# Side-chain edits to a minibinder against a fungal BTB domain-containing protein

The starting design was an 86-residue minibinder with no confidently modelled position on its target, a BTB domain-containing protein from Aureobasidium pullulans. All structures and binding effects described here were computed, not measured, and may be mistaken.

Target sequence: MPQPTCDTAAAWSLRITTKILGRTTGIIKVRSTDEDENDDEAFKGVIHKTLLCCYSKYYRAALQGAFAEASSRSIVLDLDPVSCNTLIGWLYSGKLPTGGRREQFFALYIFAGKTDMLALRRAIMTRVVGTKSDGLALPSFEKAALALNSLPQTSPLYRWLLDTYIHDWLPEYKAPEDVLPNGFLVDWVRGAAARSCEVMAGDCEKCPCCMFNACNYHS

Starting design: QEDEDEEMDKIFQMLFEMALEALFMFREFMRDFKDHGDDGEDKEVLKQFWRAFMAFIDEALEYMEEFFEEHEDDDDDDDDKDDRRR

Here is the predicted structure of the unmutated complex.
């Protein structure tokens, strides 16, 4: 069940997407950075150029600066093949896979930041936050560390990881390994201390529904 | 000649785990205290203890931040500004 979204203009739009597809003429070949180009089984995709430029300010600047001669070129996405397929699926449908672990989207989120794809970042956070406040496994420390090393402290995914560990970590779980960034560990202790102050003051604890409002993570 | 950075990382990790576990146990203690009711005089003693405990946590956080800054291999993003404020 989708979370309520912020009232913003930066979202995937069927209306805009179908207008673009009805007018666009150019395509661009897409490959994954993680694969050997000599491998016949390597991922190869095709995207309508104007669709990619509609949702990415980075590609709009890069591909418009290259003009018509560049319209026949290929690009290499800094994504594994599965994430490349997820990106293409989202560009054409506005939907992300509903199964699997939340960590599957971390690499795509980092990519969306690098390529200035705000609508994709918001879609990912809506999917990552989800509709439930419990019953989900904590993100693995290894996958979290990879994301945290690539994200600023102001990133919505950084904040969600922090809020999730503050809220859901228990002492009987395995202690954090020496893989999480030190700055994040300091932020975790600081957040846990702030939550303890809320309990001492008699304020309501942050409830699971407040933490799982995706609008808090759509900046 | 050992890697002193590796020993300091272990000490930092141990301080983090001790602080986080202490904060969790204190929070659960306070929740139990509220559930069992309290005496007004016991409540004032507990508030004083809690203030002292939180002051200790604030000092631990400052130590961890100073330790992190001193041992972070940080390339010159804004070092001059911080140095001039001292």
């Amino acid at each position: 069940m989708p979370q309520p979204t912020c009232d913003t203009a930066a979202a995937w739009s069927l209306r805009i997407t179908t207008k673009i597809l009805g007018r666009t003429t150019g395509i661009i070949k897409v490959r994954s950075t993680d694969e050997d180009e000599n491998d016949d089984e390597a991922f190869k995709g095709v995207i309508h150029k104007t669709l990619l430029c509609c949702y990415s300010k980075y590609y709009r600047a890069a591909l418009q600066g290259a003009f018509a001669e560049a319209s026949s070129r290929s690009i290499v996405l800094d994504l594994d093949p599965v994430s490349c397929n997820t990106l293409i699926g989202w560009l054409y449908s506005g939907k992300l896979p509903t199964g699997g672990r939340r960590e599957q989207f971390f690499a795509l989120y980092i990519f969306a930041g690098k390529t200035d794809m705000l609508a994709l970042r918001r879609a990912i956070m809506t999917r990552v936050v989800g509709t439930k406040s419990d019953g989900l496994a904590l993100p693995s420390f290894e996958k979290a560390a990879l994301a945290l090393n690539s994200l600023p402290q102001t990133s919505p995914l950084y904040r969600w990881l922090l809020d999730t560990y503050i809220h859901d970590w228990l002492p009987e779980y395995k202690a954090p390994e020496d893989v999480l960034p030190n700055g994040f560990l300091v932020d975790w202790v600081r957040g846990a201390a702030a939550r303890s102050c809320e309990v001492m003051a008699g304020d309501c604890e942050k409830c699971p529904c407040c933490m799982f409002n995706a609008c808090n993570y759509h900046s | 000649q050992e890697d002193e950075d590796e020993e300091m990382d272990k000490i930092f990790q141990m301080l983090f785990e001790m602080a986080l576990e202490a904060l969790f146990m204190f929070r659960e203690f306070m929740r139990d205290f509220k559930d069992h009711g309290d005496d007004g005089e016991d409540k004032e003693v507990l508030k004083q203890f809690w203030r002292a405990f939180m002051a200790f946590i604030d000092e631990a956080l400052e130590y961890m931040e100073e330790f992190f800054e001193e041992h972070e291999d940080d390339d010159d993003d804004d070092d001059d500004k911080d140095d001039r404020r001292r």

Each mutant was compared with the working design, the best up to that point. Residues numbered above 86 belong to the target, and the rest to the binder.

## Isoleucine in place of Leu23, leucine in place of Arg27, lysine in place of Arg31

These three edits to the binder's first helix made no appreciable difference in silico and were dropped. Neither design settled into a reliable pose, so no contacts could be compared.

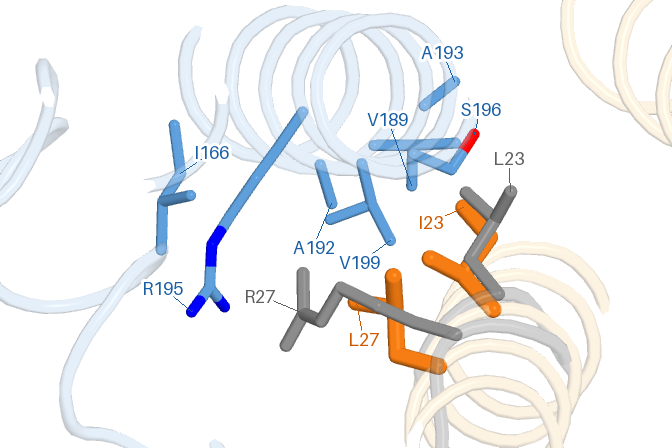
Isoleucine in place of Leu23 and leucine in place of Arg27 near target Ala192, Arg195 and Ser196, with old side chains gray, new ones orange and target residues blue. The close-ups each come from a single predicted structure, whose polar contacts are dashed; the text goes by what most predictions agree on, which may be fewer bonds.

## Glutamate in place of Leu20

Glutamate at position 20 was computed to be unfavorable, and leucine stayed. The edit put a charge where the first helix had been hydrophobic, but with both poses uncertain, no contact explained the result.

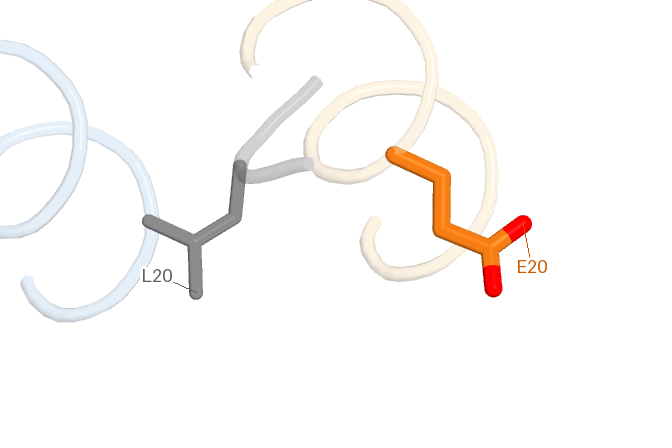
Glutamate in place of Leu20, with the old binder superimposed on the new pose.

## Arginine in place of Gln13, methionine in place of Phe16

Together, Arg13 and Met16 were predicted to boost binding, and the mutant became the working design. A defined pose emerged. Arg13 hydrogen-bonded to target Asn182 and the backbone of Glu177 and Leu180, and lay against Asp178 and Leu185. Met16 rested on Leu185 and Val189.

Arginine can donate several hydrogen bonds to a loop's exposed carbonyls, while flexible methionine adapts to a hydrophobic helix face. Either or both may have anchored the binder.

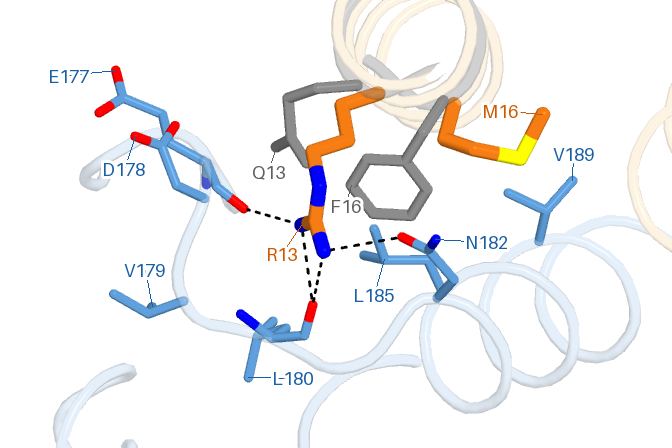
Arginine in place of Gln13 and methionine in place of Phe16, with target Glu177, Leu180, Asn182, Leu185 and Val189.

## Arginine in place of Lys47

Arginine at position 47, in the second helix, left predicted binding essentially unchanged and was not kept. Both residues leaned on target Met200, a contact that either long side chain could presumably supply.

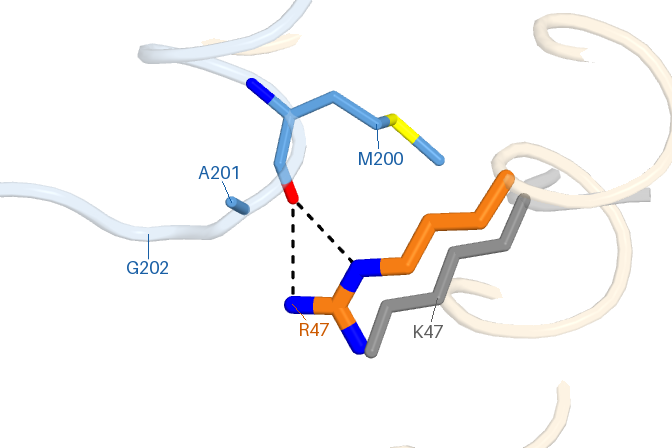
Arginine in place of Lys47, beside target Met200, Ala201 and Gly202.

## Phenylalanine in place of Ala19

The Phe19 mutant outperformed the working design in silico and replaced it. Alanine had already touched target Val189, and phenylalanine gained no new partner. Its ring probably covered that hydrophobic side chain more fully than a methyl group could.

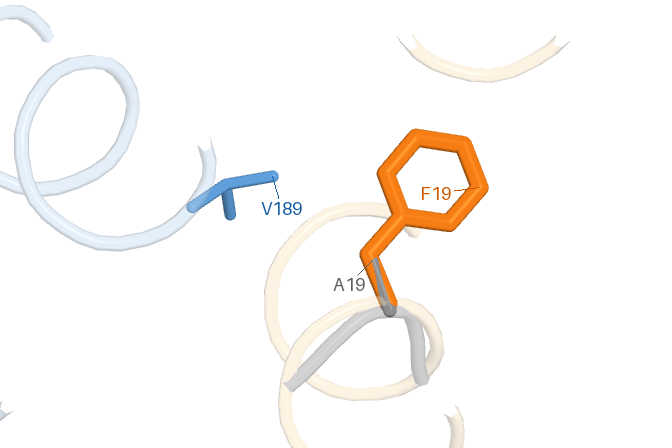
Phenylalanine in place of Ala19, next to target Val189.

## Tyrosine in place of Phe12, glutamine in place of Glu17, methionine in place of Leu20

This combination was predicted to diminish binding sharply and was discarded. The binder no longer had a dependable pose. Previously, Phe12 had contacted target Asn182, Leu185 and Val186, Glu17 had lain on Ala175 and Pro176, and Leu20 had nestled against Trp169, Trp188 and Val189. Disturbing leucine's fit in that aromatic patch was one plausible cause, though no edit could be singled out.

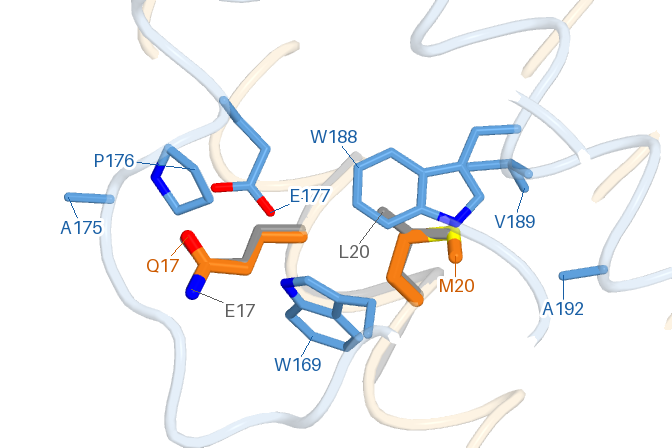
Methionine in place of Leu20 and glutamine in place of Glu17, with target Trp169, Ala175, Pro176, Glu177, Trp188 and Val189.

## Tryptophan in place of Arg27

With tryptophan at position 27, the mutant underperformed in silico and was set aside. Arg27, despite lying near the positive target Arg195, had hydrogen-bonded to Ser196 and the Ala192 backbone. Tryptophan kept the packing against Arg195 and Val199 but made neither bond, and binder Leu23 lost its backbone hydrogen bond to Ser196. The rigid ring may have been too bulky for a close approach to the target helix.

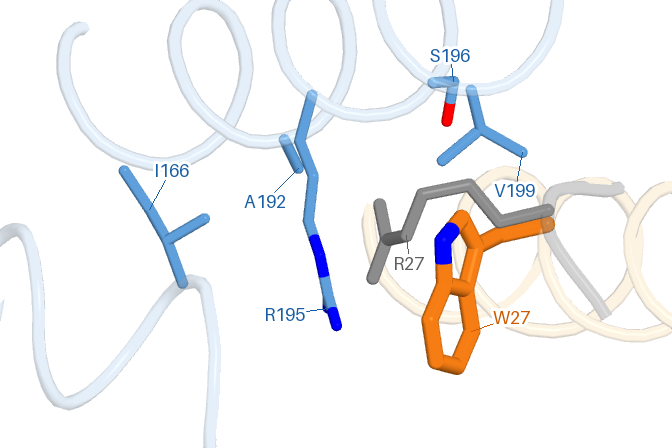
Tryptophan in place of Arg27, facing target Ala192, Arg195, Ser196 and Val199.

## Leucine in place of Met54

Leucine at position 54, in the second helix, was computed to be favorable and was carried forward. Methionine had reached target Ala193 and Cys197, whereas leucine met only Ala193. Binder Leu23 and Arg27 also lost their hydrogen bonds to Ser196, and Met30 left target Met200. These losses did not explain the gain, although leucine may have steadied the binder's own helix packing.

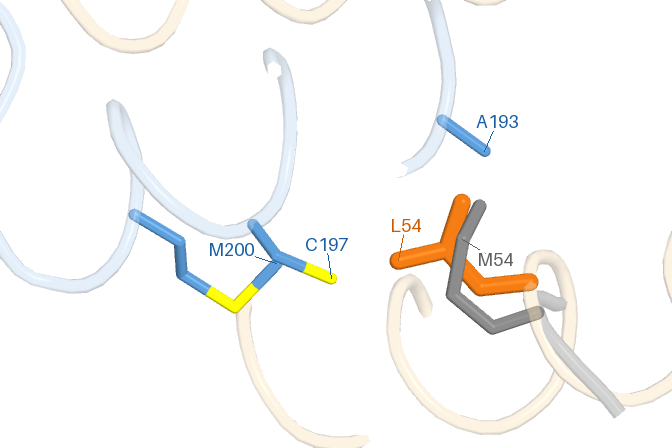
Leucine in place of Met54, near target Ala193, Cys197 and Met200.

## Valine in place of Arg27

Valine at position 27 was predicted to boost binding and joined the working design. It kept arginine's packing against target Ser196 and Val199 while removing a positive charge beside Arg195, and binder Trp50 gained a hydrogen bond to Ser196. Since tryptophan had also removed the charge, compactness probably mattered too. The earlier leucine offered no test of this, having come with other edits and no settled pose.

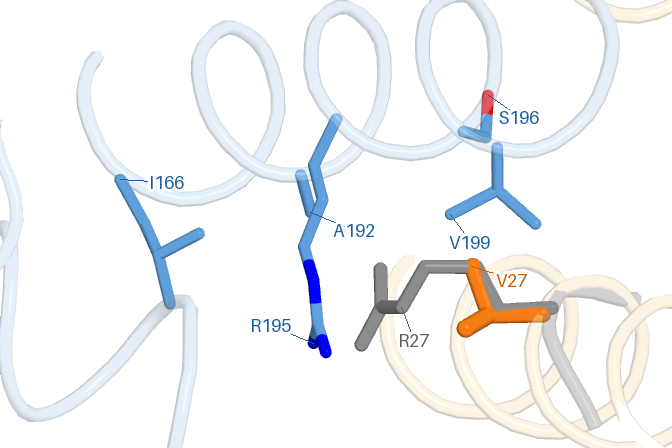
Valine in place of Arg27, facing target Arg195, Ser196 and Val199.

## Phenylalanine in place of Trp50

Phenylalanine at position 50 underperformed in silico, so tryptophan remained. Both rings lay against target Ser196 and Met200, but only tryptophan had a ring NH to hydrogen-bond with the serine. Losing that bond, and some surface area, likely accounted for the difference.

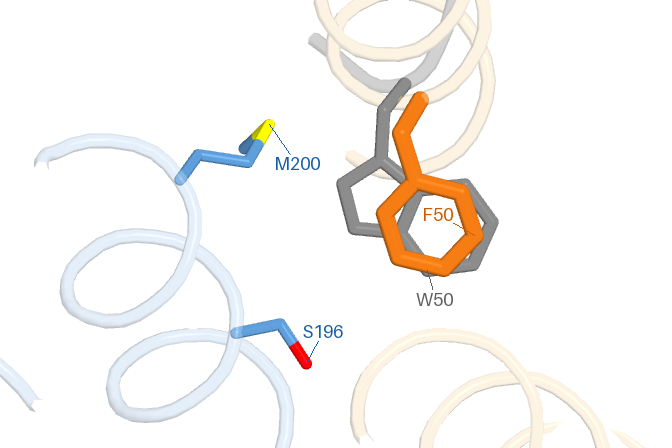
Phenylalanine in place of Trp50, with target Ser196 and Met200.

## Glutamine in place of Phe26

The Gln26 edit was computed to be unfavorable and was not retained. Phenylalanine's packing against target Ser196 and Met200 gave way to a hydrogen bond with Ser196. Binder Met30 regained Met200, and Glu17 moved clear of the like-charged target Glu177, but these changes apparently could not make up for the missing ring.

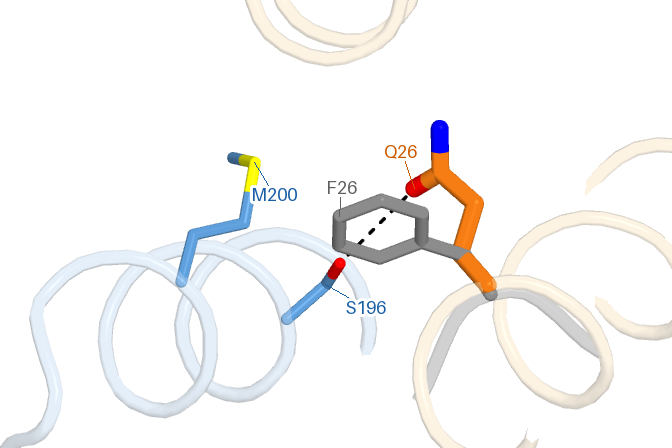
Glutamine in place of Phe26, with target Ser196 and Met200.

## Glutamine in place of Phe12, isoleucine in place of Glu17, lysine in place of Glu21

The mutant carrying Gln12, Ile17 and Lys21 outperformed the working design in silico, and all three edits were adopted. Glu17 had sat near the negative target Glu177, whereas Ile17 packed along Ala175, Pro176 and Glu177. Lys21 rested on Trp169, which glutamate had only grazed. Gln12 gave up phenylalanine's contacts with Asn182, Leu185 and Val186, but binder Met16 and Glu65 now reached Val186, and Phe68 reached Asn182.

Less negative charge beside an acidic loop plausibly helped, although the individual contributions were not separated.

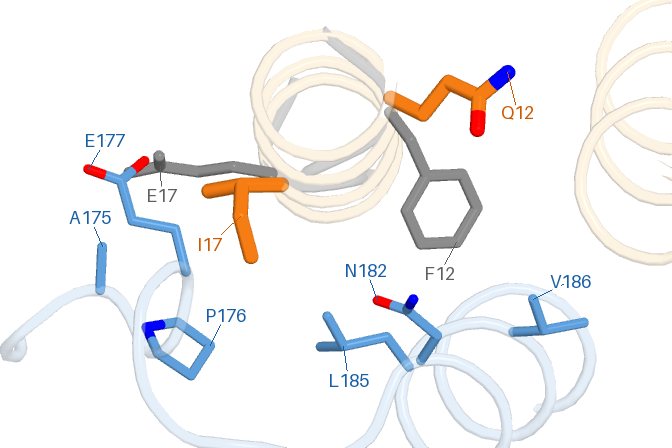
Isoleucine in place of Glu17 and glutamine in place of Phe12, with target Ala175, Pro176, Glu177, Asn182, Leu185 and Val186.

## Tyrosine in place of Met30

Tyrosine at position 30 was computed to be about neutral, and methionine was retained. Where methionine had brushed target Val199, tyrosine packed against Val199 and Met200 and hydrogen-bonded to the Met200 backbone. Binder Trp50, however, lost its packing against Ser196, which may have offset those gains.

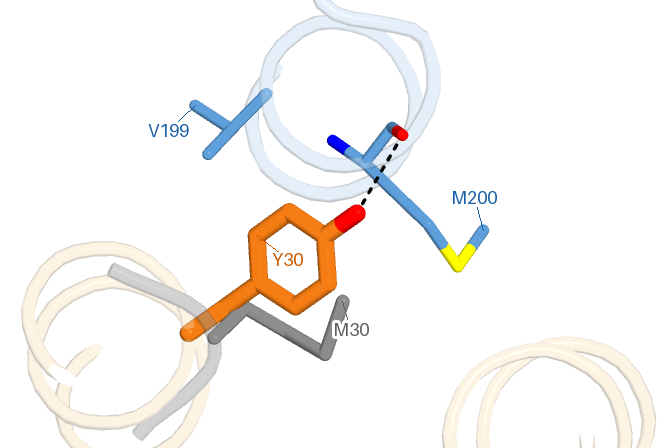
Tyrosine in place of Met30, beside target Val199 and Met200.

## Lysine in place of Phe26

Lysine at position 26 was predicted to diminish binding and was rejected. It abandoned phenylalanine's contact with target Met200 to touch and hydrogen-bond with Ser196. Binder Met30 picked up Met200, but Trp50 lost both its bond and its packing with Ser196. As with glutamine, a polar contact seemed a poor exchange for hydrophobic cover, and lysine may also have competed with Trp50.

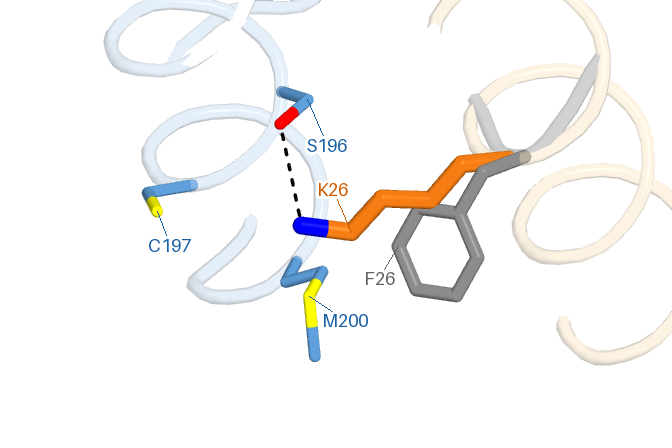
Lysine in place of Phe26, near target Ser196, Cys197 and Met200.

## Arginine in place of Lys10, threonine in place of Ile17, arginine in place of Glu28

This set of edits performed on a par with the working design in silico and was not adopted. Thr17 kept isoleucine's packing against target Pro176 and Glu177, lost Ala175, and added a hydrogen bond to Glu177, perhaps an even trade. Position 10 stayed off the interface, Arg28 only skimmed target Glu172, and binder Arg31 gained contact with Val199.

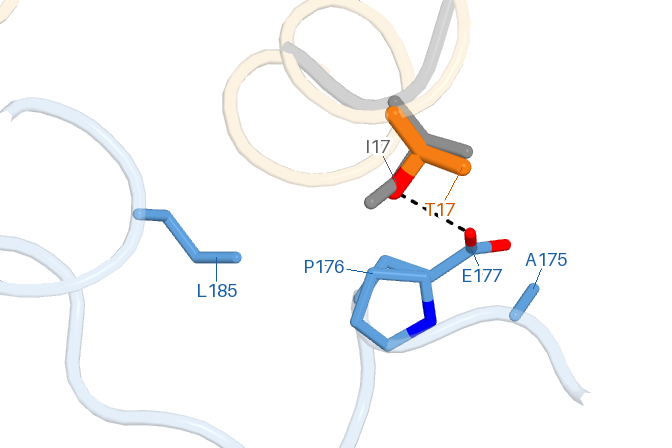
Threonine in place of Ile17, with target Ala175, Pro176, Glu177 and Leu185.

## The final design and what the predictions favored

The best design overall was the mutant that introduced Gln12, Ile17 and Lys21, which also inherited Arg13, Met16, Phe19, Val27 and Leu54. It far outperformed the starting design in silico, and its interface was confidently modelled.

Final design: QEDEDEEMDKIQRMLMIMFLKALFMFVEFMRDFKDHGDDGEDKEVLKQFWRAFLAFIDEALEYMEEFFEEHEDDDDDDDDKDDRRR

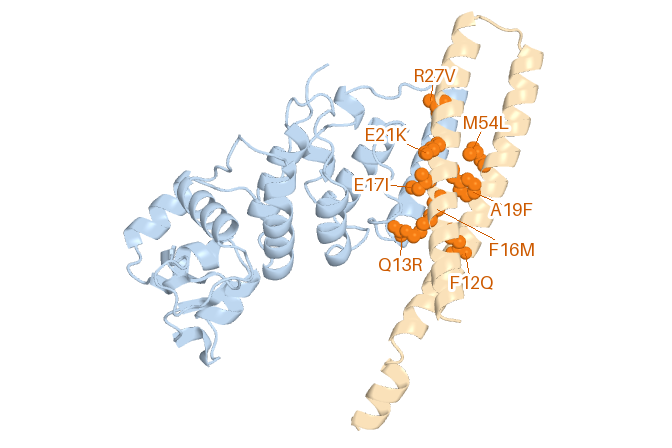
The final complex, with the target pale blue, the binder pale orange and side chains that differ from the start as orange spheres.

The predictions favored a hydrophobic face spread over two binder helices. Met16, Phe19, Leu20 and Leu61 surrounded target Val189, with Leu20 also reaching Trp169 and Trp188. Leu23 and Leu54 covered Ala193, and Phe24 lay on Leu170 and Pro171. Near target Ser196, Val199 and Met200, the preferred residues were a compact, uncharged one at position 27, a hydrophobic ring at 26, and tryptophan with its hydrogen bond at 50.

Polar contacts bordered this face. Arg13 engaged the target loop backbone and, with Asp9, Asn182, while binder Glu65 and Arg31 formed salt bridges with target Arg190 and Glu205, respectively. An uncharged residue appeared to suit position 17, beside target Glu177. The predictions argued against polar residues at 26, bulk or positive charge at 27, phenylalanine at 50 and, more tentatively, replacing Leu20.